An arginine on a loop between two strands is the landmark of this site, with several binder residues gathered around it. The target is a GH32 C-terminal domain-containing protein from Sellimonas sp., possibly just one domain of it, and the starting design is an 83-residue minibinder. Every structure and outcome here is computed, and none has been checked by experiment.

Target sequence: MESGKLEWGKIFLGKKTVRLTVDKISPDGWMLFAGQPDNEAVFSVKENRAELSFLTKTGGASACGGGREKRTGILAGSVKEVEILIDSSIMEIFINGGEMVFTTRIYLQEKERELRASRTGQMRLGVL

Starting binder: MKRKEWTSTLEDGYLQLDNGNGYLIQIKLEDDAVYLAVDNLEDDDPDTLFVDLNFLGENEDEVEVEITDEDGETLFVETFRRQ

Computed backbone of the complex, before any changes:
Amino acid sequence: MESGKLEWGKIFLGKKTVRLTVDKISPDGWMLFAGQPDNEAVFSVKENRAELSFLTKTGGASACGGGREKRTGILAGSVKEVEILIDSSIMEIFINGGEMVFTTRIYLQEKERELRASRTGQMRLGVL
Amino acid sequence: MKRKEWTSTLEDGYLQLDNGNGYLIQIKLEDDAVYLAVDNLEDDDPDTLFVDLNFLGENEDEVEVEITDEDGETLFVETFRRQ
Repeated sequence: MESGKLEWGKIFLGKKTVRLTVDKISPDGWMLFAGQPDNEAVFSVKENRAELSFLTKTGGASACGGGREKRTGILAGSVKEVEILIDSSIMEIFINGGEMVFTTRIYLQEKERELRASRTGQMRLGVL
Repeated sequence: MKRKEWTSTLEDGYLQLDNGNGYLIQIKLEDDAVYLAVDNLEDDDPDTLFVDLNFLGENEDEVEVEITDEDGETLFVETFRRQ
């Protein structure tokens, strides 16, 4: 039972455009993991801060090189809503109606991609 | 016109929602996370749908799951508890 244990599950997003929206975020924040266990984009928000980081290979949180390093941003007020669009290998994250935007590539494998997120807030997943 | 009747089964902590026409939605509640997968087992891509998750309870151990179509019609709604 090495890294990438069975608890990571499977992703069945197919090839469709996926839109995830979240509001009523807990004071403890909210996190989203997208991609394969060894190559995940990790997005988190808490209070007025947002962070996009990347996990490369099990146990390694080192940068993937280039633009894969941790990125952080400070908003004018608390994070109230997050909208995420996933199309092909592109993930776009819009915070507070676009006050802050992150864009990154993610490593999704067909038929084994799933979204994993904090169990807090109110979430809507659209399959377009 | 096909009847869009969603049914649910709960097995090994996974909630599986099936519309009888190729859509399969799987949800698992873990200690600090929810796993969500959506797939269509048929080759064509049927109608747009939305899955709403509303977490309830002191430890957010319950989730109200609502499935709606593109017109806003509720196709399924149930509340499930973490296994």

That arginine is the target's Arg119. The binder's fourth strand pairs with target Leu115 and Ala117, and its fifth with target Met123, Leu125 and Val127. Mutations are always in the binder, and each mutant is made from and compared with the best design so far, the incumbent.

F55L replaces a fifth-strand phenylalanine that rests against the target's Arg119, Thr120 and Met123. Predicted binding is sharply reduced. No reliable placement of the binder emerges, which suggests that leucine cannot stand in for the broad, flat ring.

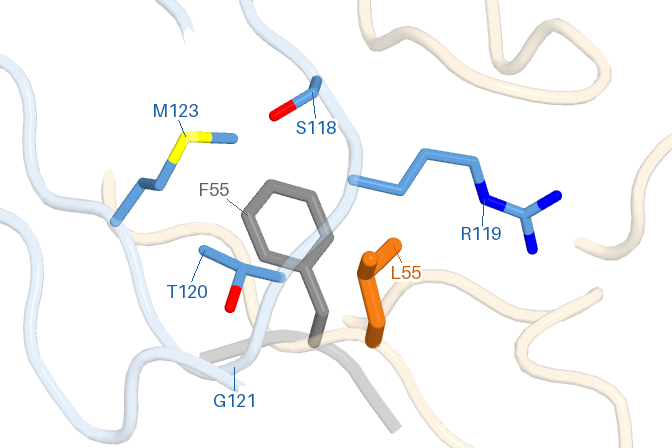
F55L beside target Arg119, Thr120 and Met123, with the old side chain gray, the new one orange and target residues blue. In every panel, a dashed line is a polar contact in that particular model; the description keeps to bonds found in a majority of the models.

L10Q and L53I come together. Leu10, on the first strand, has no lasting target contact, while Leu53 pairs its backbone with target Met123. Predicted binding is improved, and this becomes the incumbent. Ile53 keeps the pairing, Gln10 makes no lasting contact either, and binder Leu36 leaves target Leu125. Isoleucine's preference for strands may help, but the contacts do not explain the gain or assign it to either mutation.

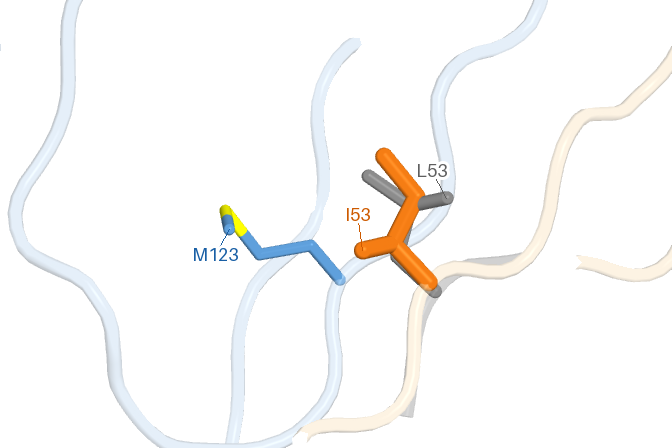
L53I next to target Met123.

V51Y alters the fifth-strand valine whose backbone bonds to target Leu125. The mutation is predicted to be strongly deleterious. The bond survives, but the binder shifts, losing contacts with target Leu6, Trp8 and Lys16 while gaining others. Tyrosine is probably too large for this spot.

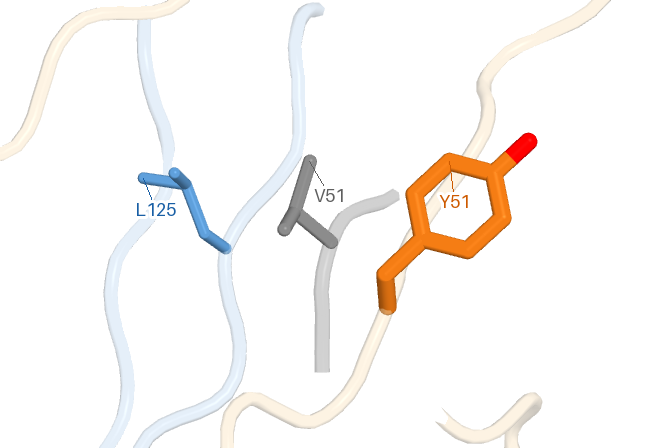
V51Y next to target Leu125.

On the fourth strand, V34W replaces a valine that both pairs with and leans on target Ala117. Predicted binding is greatly reduced. The binder moves, and Trp34 pairs with target Trp8 instead, touching Gly9, Arg119 and Met123 too. The indole apparently cannot be accommodated in the original strand pairing.

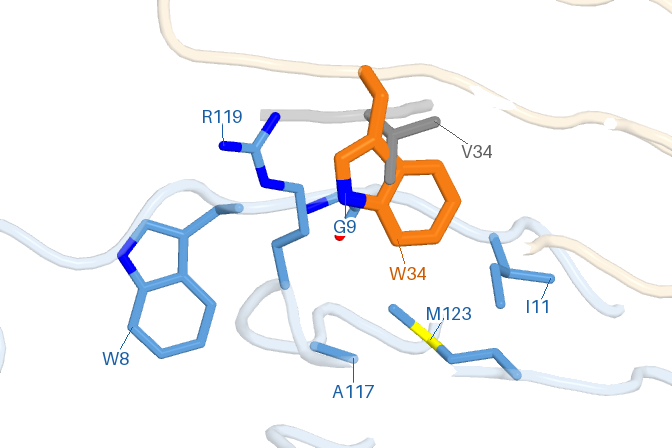
V34W with target Trp8, Gly9, Ala117, Arg119 and Met123, the old binder laid onto the new pose.

The next mutant combines D39F and F50E. Asp39 touches target Ile11, and Phe50 lies across target Arg124, Gly126 and Leu128. Together they are predicted to be highly deleterious. Phe39 contacts target Gly9, Lys10 and Ile11, while Glu50 forms salt bridges with Arg19 and Arg124 but gives up Gly126 and Leu128. Exposed charge pairs may be poor compensation for aromatic cover, though D39F could also be responsible.

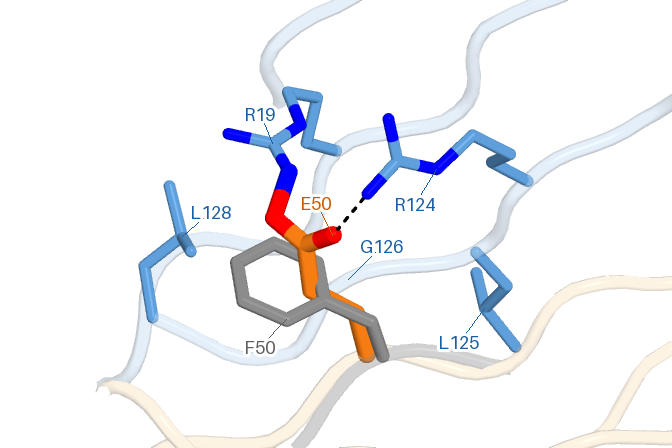
F50E among target Arg19, Arg124, Gly126 and Leu128.

Y35W enlarges a fourth-strand ring that sits against target Trp8 and Arg116. Predicted binding is essentially unchanged, so the incumbent stays. Trp35 keeps Arg116 and trades Trp8 for Gly9 and Glu114, seemingly an even exchange.

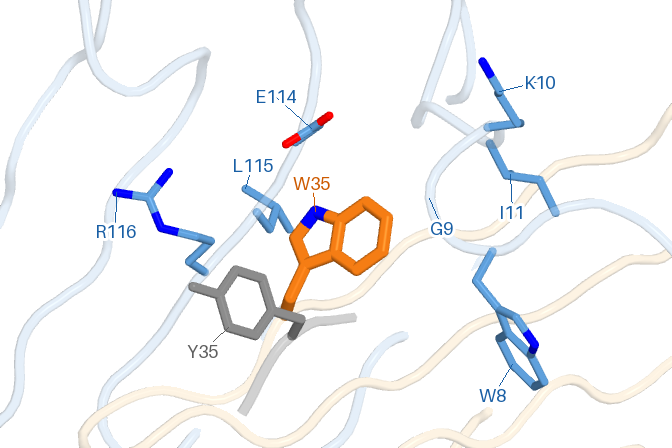
Y35W with target Trp8, Gly9, Glu114 and Arg116.

L36M is paired with F55Y. Leu36 makes a backbone bond to target Leu115, and Phe55 contacts target Arg119, Thr120 and Met123. This mutant's predicted binding is much reduced. Met36 touches target Leu125 but loses its strand pairing, and Tyr55 drops Met123 in favor of packing and a backbone bond with Gly121. Either loss could account for the result.

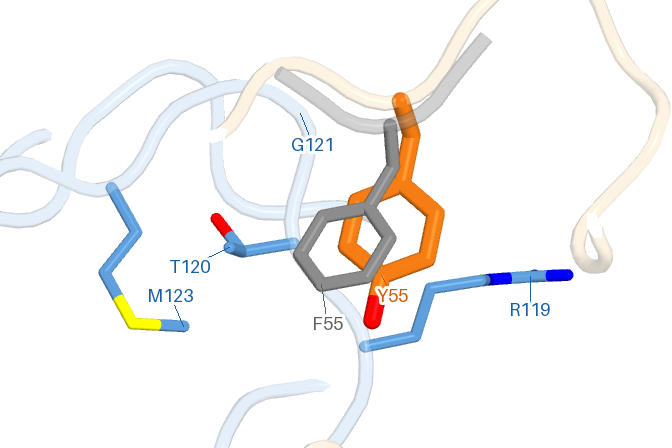
F55Y with target Arg119, Thr120, Gly121 and Met123.

Q16M changes a second-strand glutamine lying against target Leu6. It is predicted to be strongly deleterious. Met16 touches target Gly4 instead, and binder Tyr14 also loses Leu6. Greater hydrophobicity does not secure that leucine, though these small changes hardly explain so large a drop.

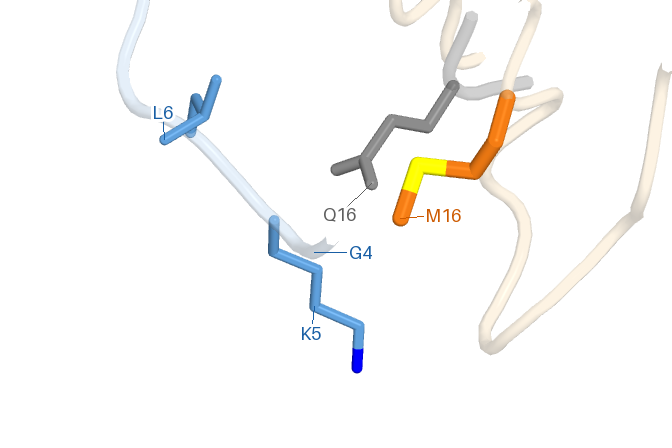
Q16M near target Gly4, Lys5 and Leu6.

F55M puts a flexible chain in place of the ring that meets target Arg119, Thr120 and Met123. Predicted binding is reduced. Met55 retains only Arg119, so the ring's shape probably matters beyond its being nonpolar.

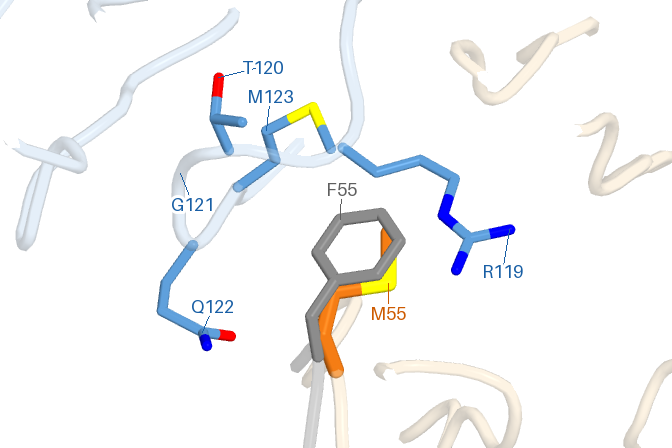
F55M beside the target stretch from Arg119 to Met123.

Y23F and L49P both sit near target Val127, which the loop residue Tyr23 grazes and Leu49 pairs with through its backbone. The combination is predicted to be deleterious. Phe23 now rests on Val127, but Pro49 loses the pairing, and its neighbors let go of target Gly126 and Leu128. Proline has no backbone NH to donate, making it the likelier cause.

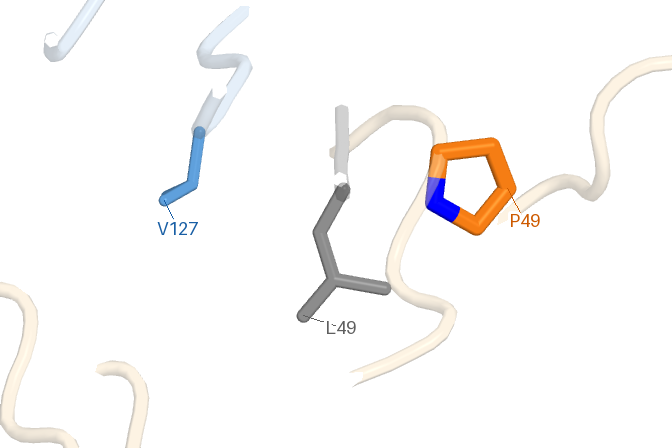
L49P next to target Val127.

Q16F and D52Y replace the glutamine on target Leu6 and a fifth-strand aspartate that forms a salt bridge with target Arg124. Predicted binding is severely reduced. The binder has no dependable pose, so new contacts cannot be read. Losing the charge pair may hurt, but position 16 has already proved sensitive by itself.

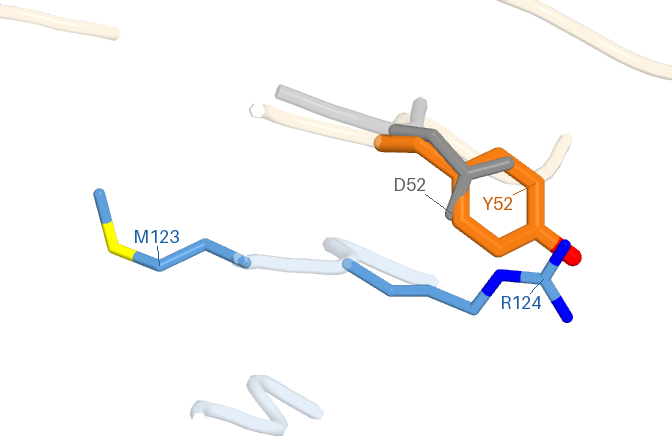
D52Y with target Met123 and Arg124, the mutant laid onto the earlier design's pose.

Just before the fifth strand, T48M lengthens a loop residue touching target Leu128. The change is predicted to be very deleterious. Met48 still reaches Leu128, but binder Leu49 loses its pairing with target Val127, Phe50 leaves Leu128, and Pro46 leaves target Lys16. The longer chain seems to pry this end of the interface loose.

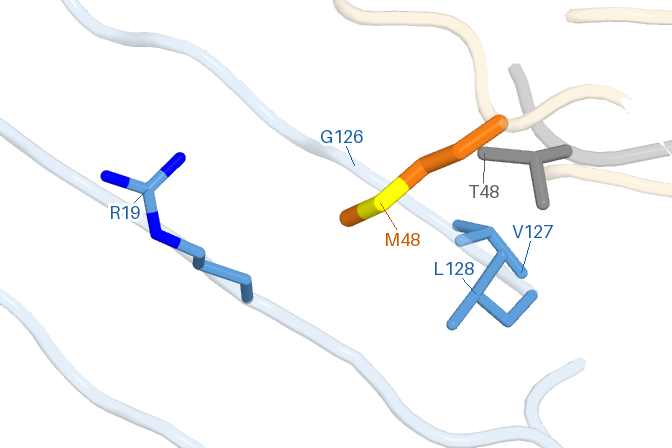
T48M with target Gly126, Val127 and Leu128.

A37W adds bulk on the fourth strand, where alanine only brushes target Lys10. Predicted binding is greatly reduced. Trp37 gains contact with target Phe12, which does not explain the drop, though crowding is a possibility.

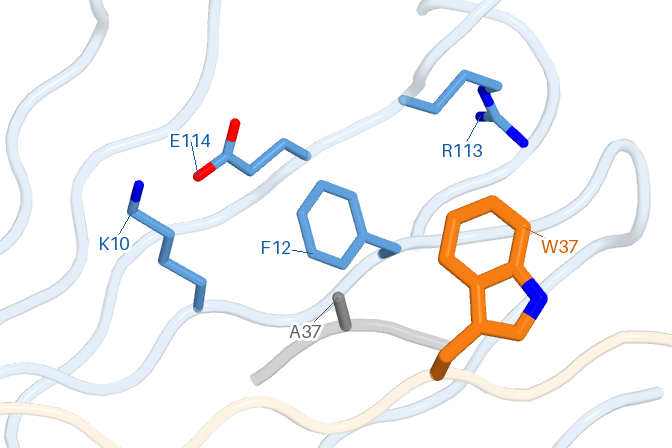
A37W among target Lys10, Phe12, Arg113 and Glu114.

Y35L comes with E60D. Tyr35 contacts target Trp8 and Arg116, while the loop residue Glu60 bonds through its backbone to target Arg119 and both touches and hydrogen-bonds to Thr120. The pair is predicted to be neutral and is not kept. Leu35 holds both partners and adds Glu114, whereas Asp60 keeps only the Arg119 bond. Unless the effects cancel, position 35 does not need a ring.

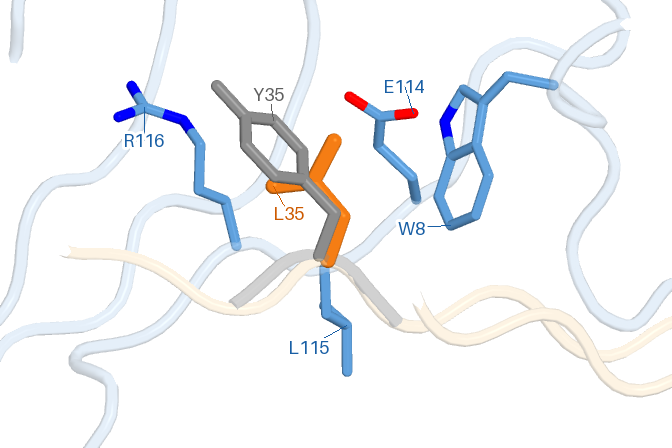
Y35L with target Trp8, Glu114 and Arg116.

E60R reverses the charge of that same glutamate beside target Arg119 and Thr120. Predicted binding is improved, giving a new incumbent. Arg60 keeps the backbone bond and the Thr120 packing, lies along Arg119 and adds a hydrogen bond to its backbone, although binder Tyr14 loses target Leu6. Reach and hydrogen bonding appear to outweigh the repulsion expected between arginines.

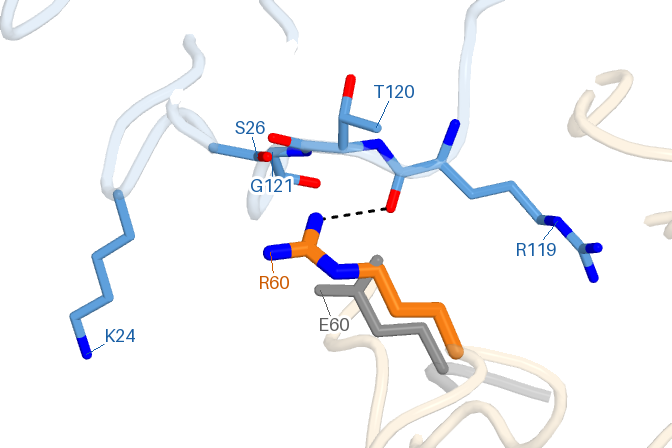
E60R near target Arg119, Thr120 and Gly121.

Y14W is combined with F55M. Tyr14, on the second strand, touches target Trp8, and Phe55 now contacts target Arg119 and Met123 with a backbone bond to Gln122. Predicted binding is heavily reduced. Trp14 stays on Trp8, while Met55 again keeps only Arg119. F55M was harmful alone and probably contributes, leaving the share of Y14W uncertain.

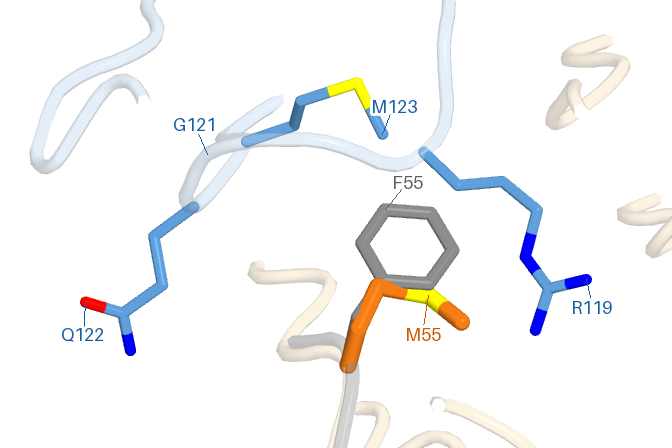
F55M with target Arg119, Gln122 and Met123.

Y14F and A33Q change the tyrosine on target Trp8 and a fourth-strand alanine that scarcely reaches target Ala117, Ser118 and Arg119. They are predicted to be beneficial, and both pass into the incumbent. Phe14 spreads over target Leu6, Glu7 and Trp8, while Gln33 lies against target Phe33 and Ala117 and hydrogen-bonds to Arg116. Binder Thr9 and Glu11 also reach Leu6. Both sites gain contacts, so neither mutation can take sole credit.

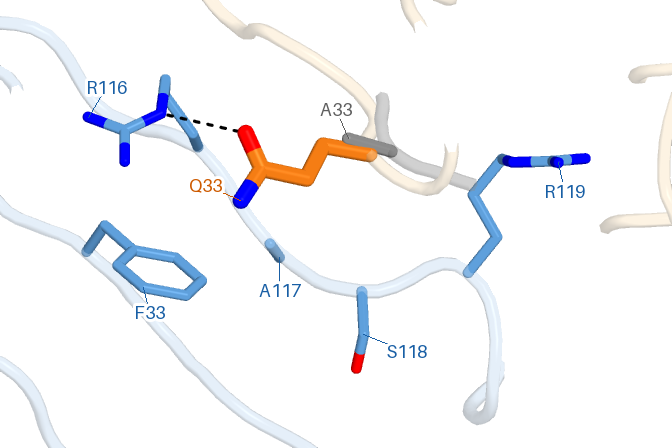
A33Q with target Phe33, Arg116 and Ala117.

Q10I and Q26R replace a glutamine that skims target Leu6 and a third-strand glutamine that rests on target Trp8 and hydrogen-bonds to the backbone of Glu7 and Gly9. Predicted binding is reduced. Neither new residue holds a stable contact, and binder Thr9, Glu11 and Phe14 all lose Leu6. Gln26's amide plausibly anchors this target loop, though its mutation is not tested alone.

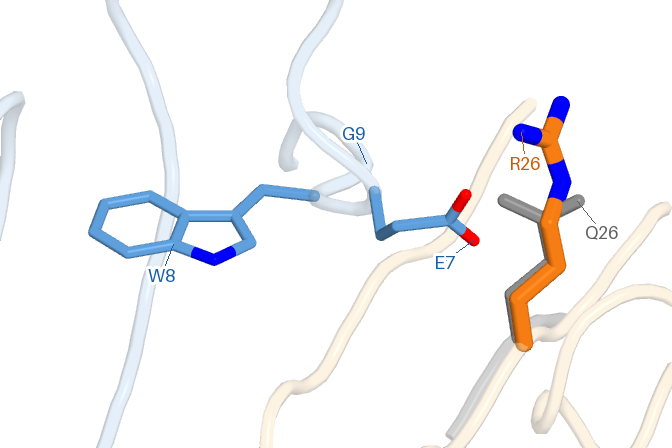
Q26R beside target Glu7, Trp8 and Gly9.

The best design overall carries L10Q, Y14F, A33Q, L53I and E60R. Its interface is modelled with confidence, and its predicted binding is greatly improved over the start.

Final binder: MKRKEWTSTQEDGFLQLDNGNGYLIQIKLEDDQVYLAVDNLEDDDPDTLFVDINFLGENRDEVEVEITDEDGETLFVETFRRQ

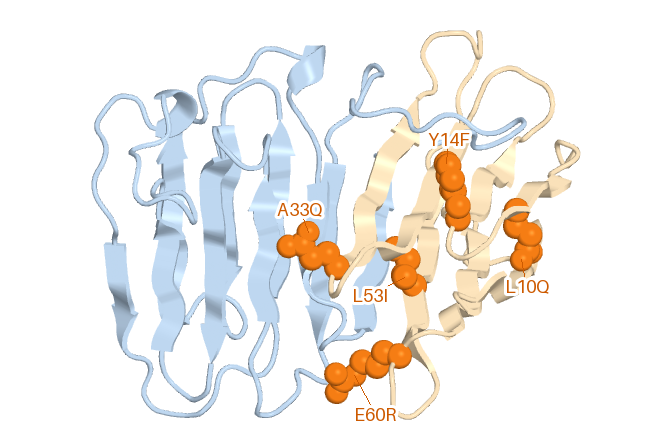
The final complex, with the target pale blue, the binder pale orange and side chains that differ from the start as orange spheres.

For this target, the predictions favor intact backbone pairing, with binder positions 34 and 36 against target Ala117 and Leu115, and positions 49, 51 and 53 against Val127, Leu125 and Met123. They favor compact side chains at 34, 37, 48 and 51, so avoid bulk there, and probably proline at 49. Position 35 tolerates different large side chains.

At target Arg119, the preferred binder residues are phenylalanine at 55, which also reaches Met123, and a long, hydrogen-bonding arginine at 60. Along the target loop from Leu6 to Gly9, keep Gln16. The support is less direct for Phe14 and Gln26 on that loop, Gln33 by target Arg116, and Phe50 and Asp52 at target Arg124, since these change only in pairs. Throughout, avoid buying a new side-chain contact at the cost of strand pairing.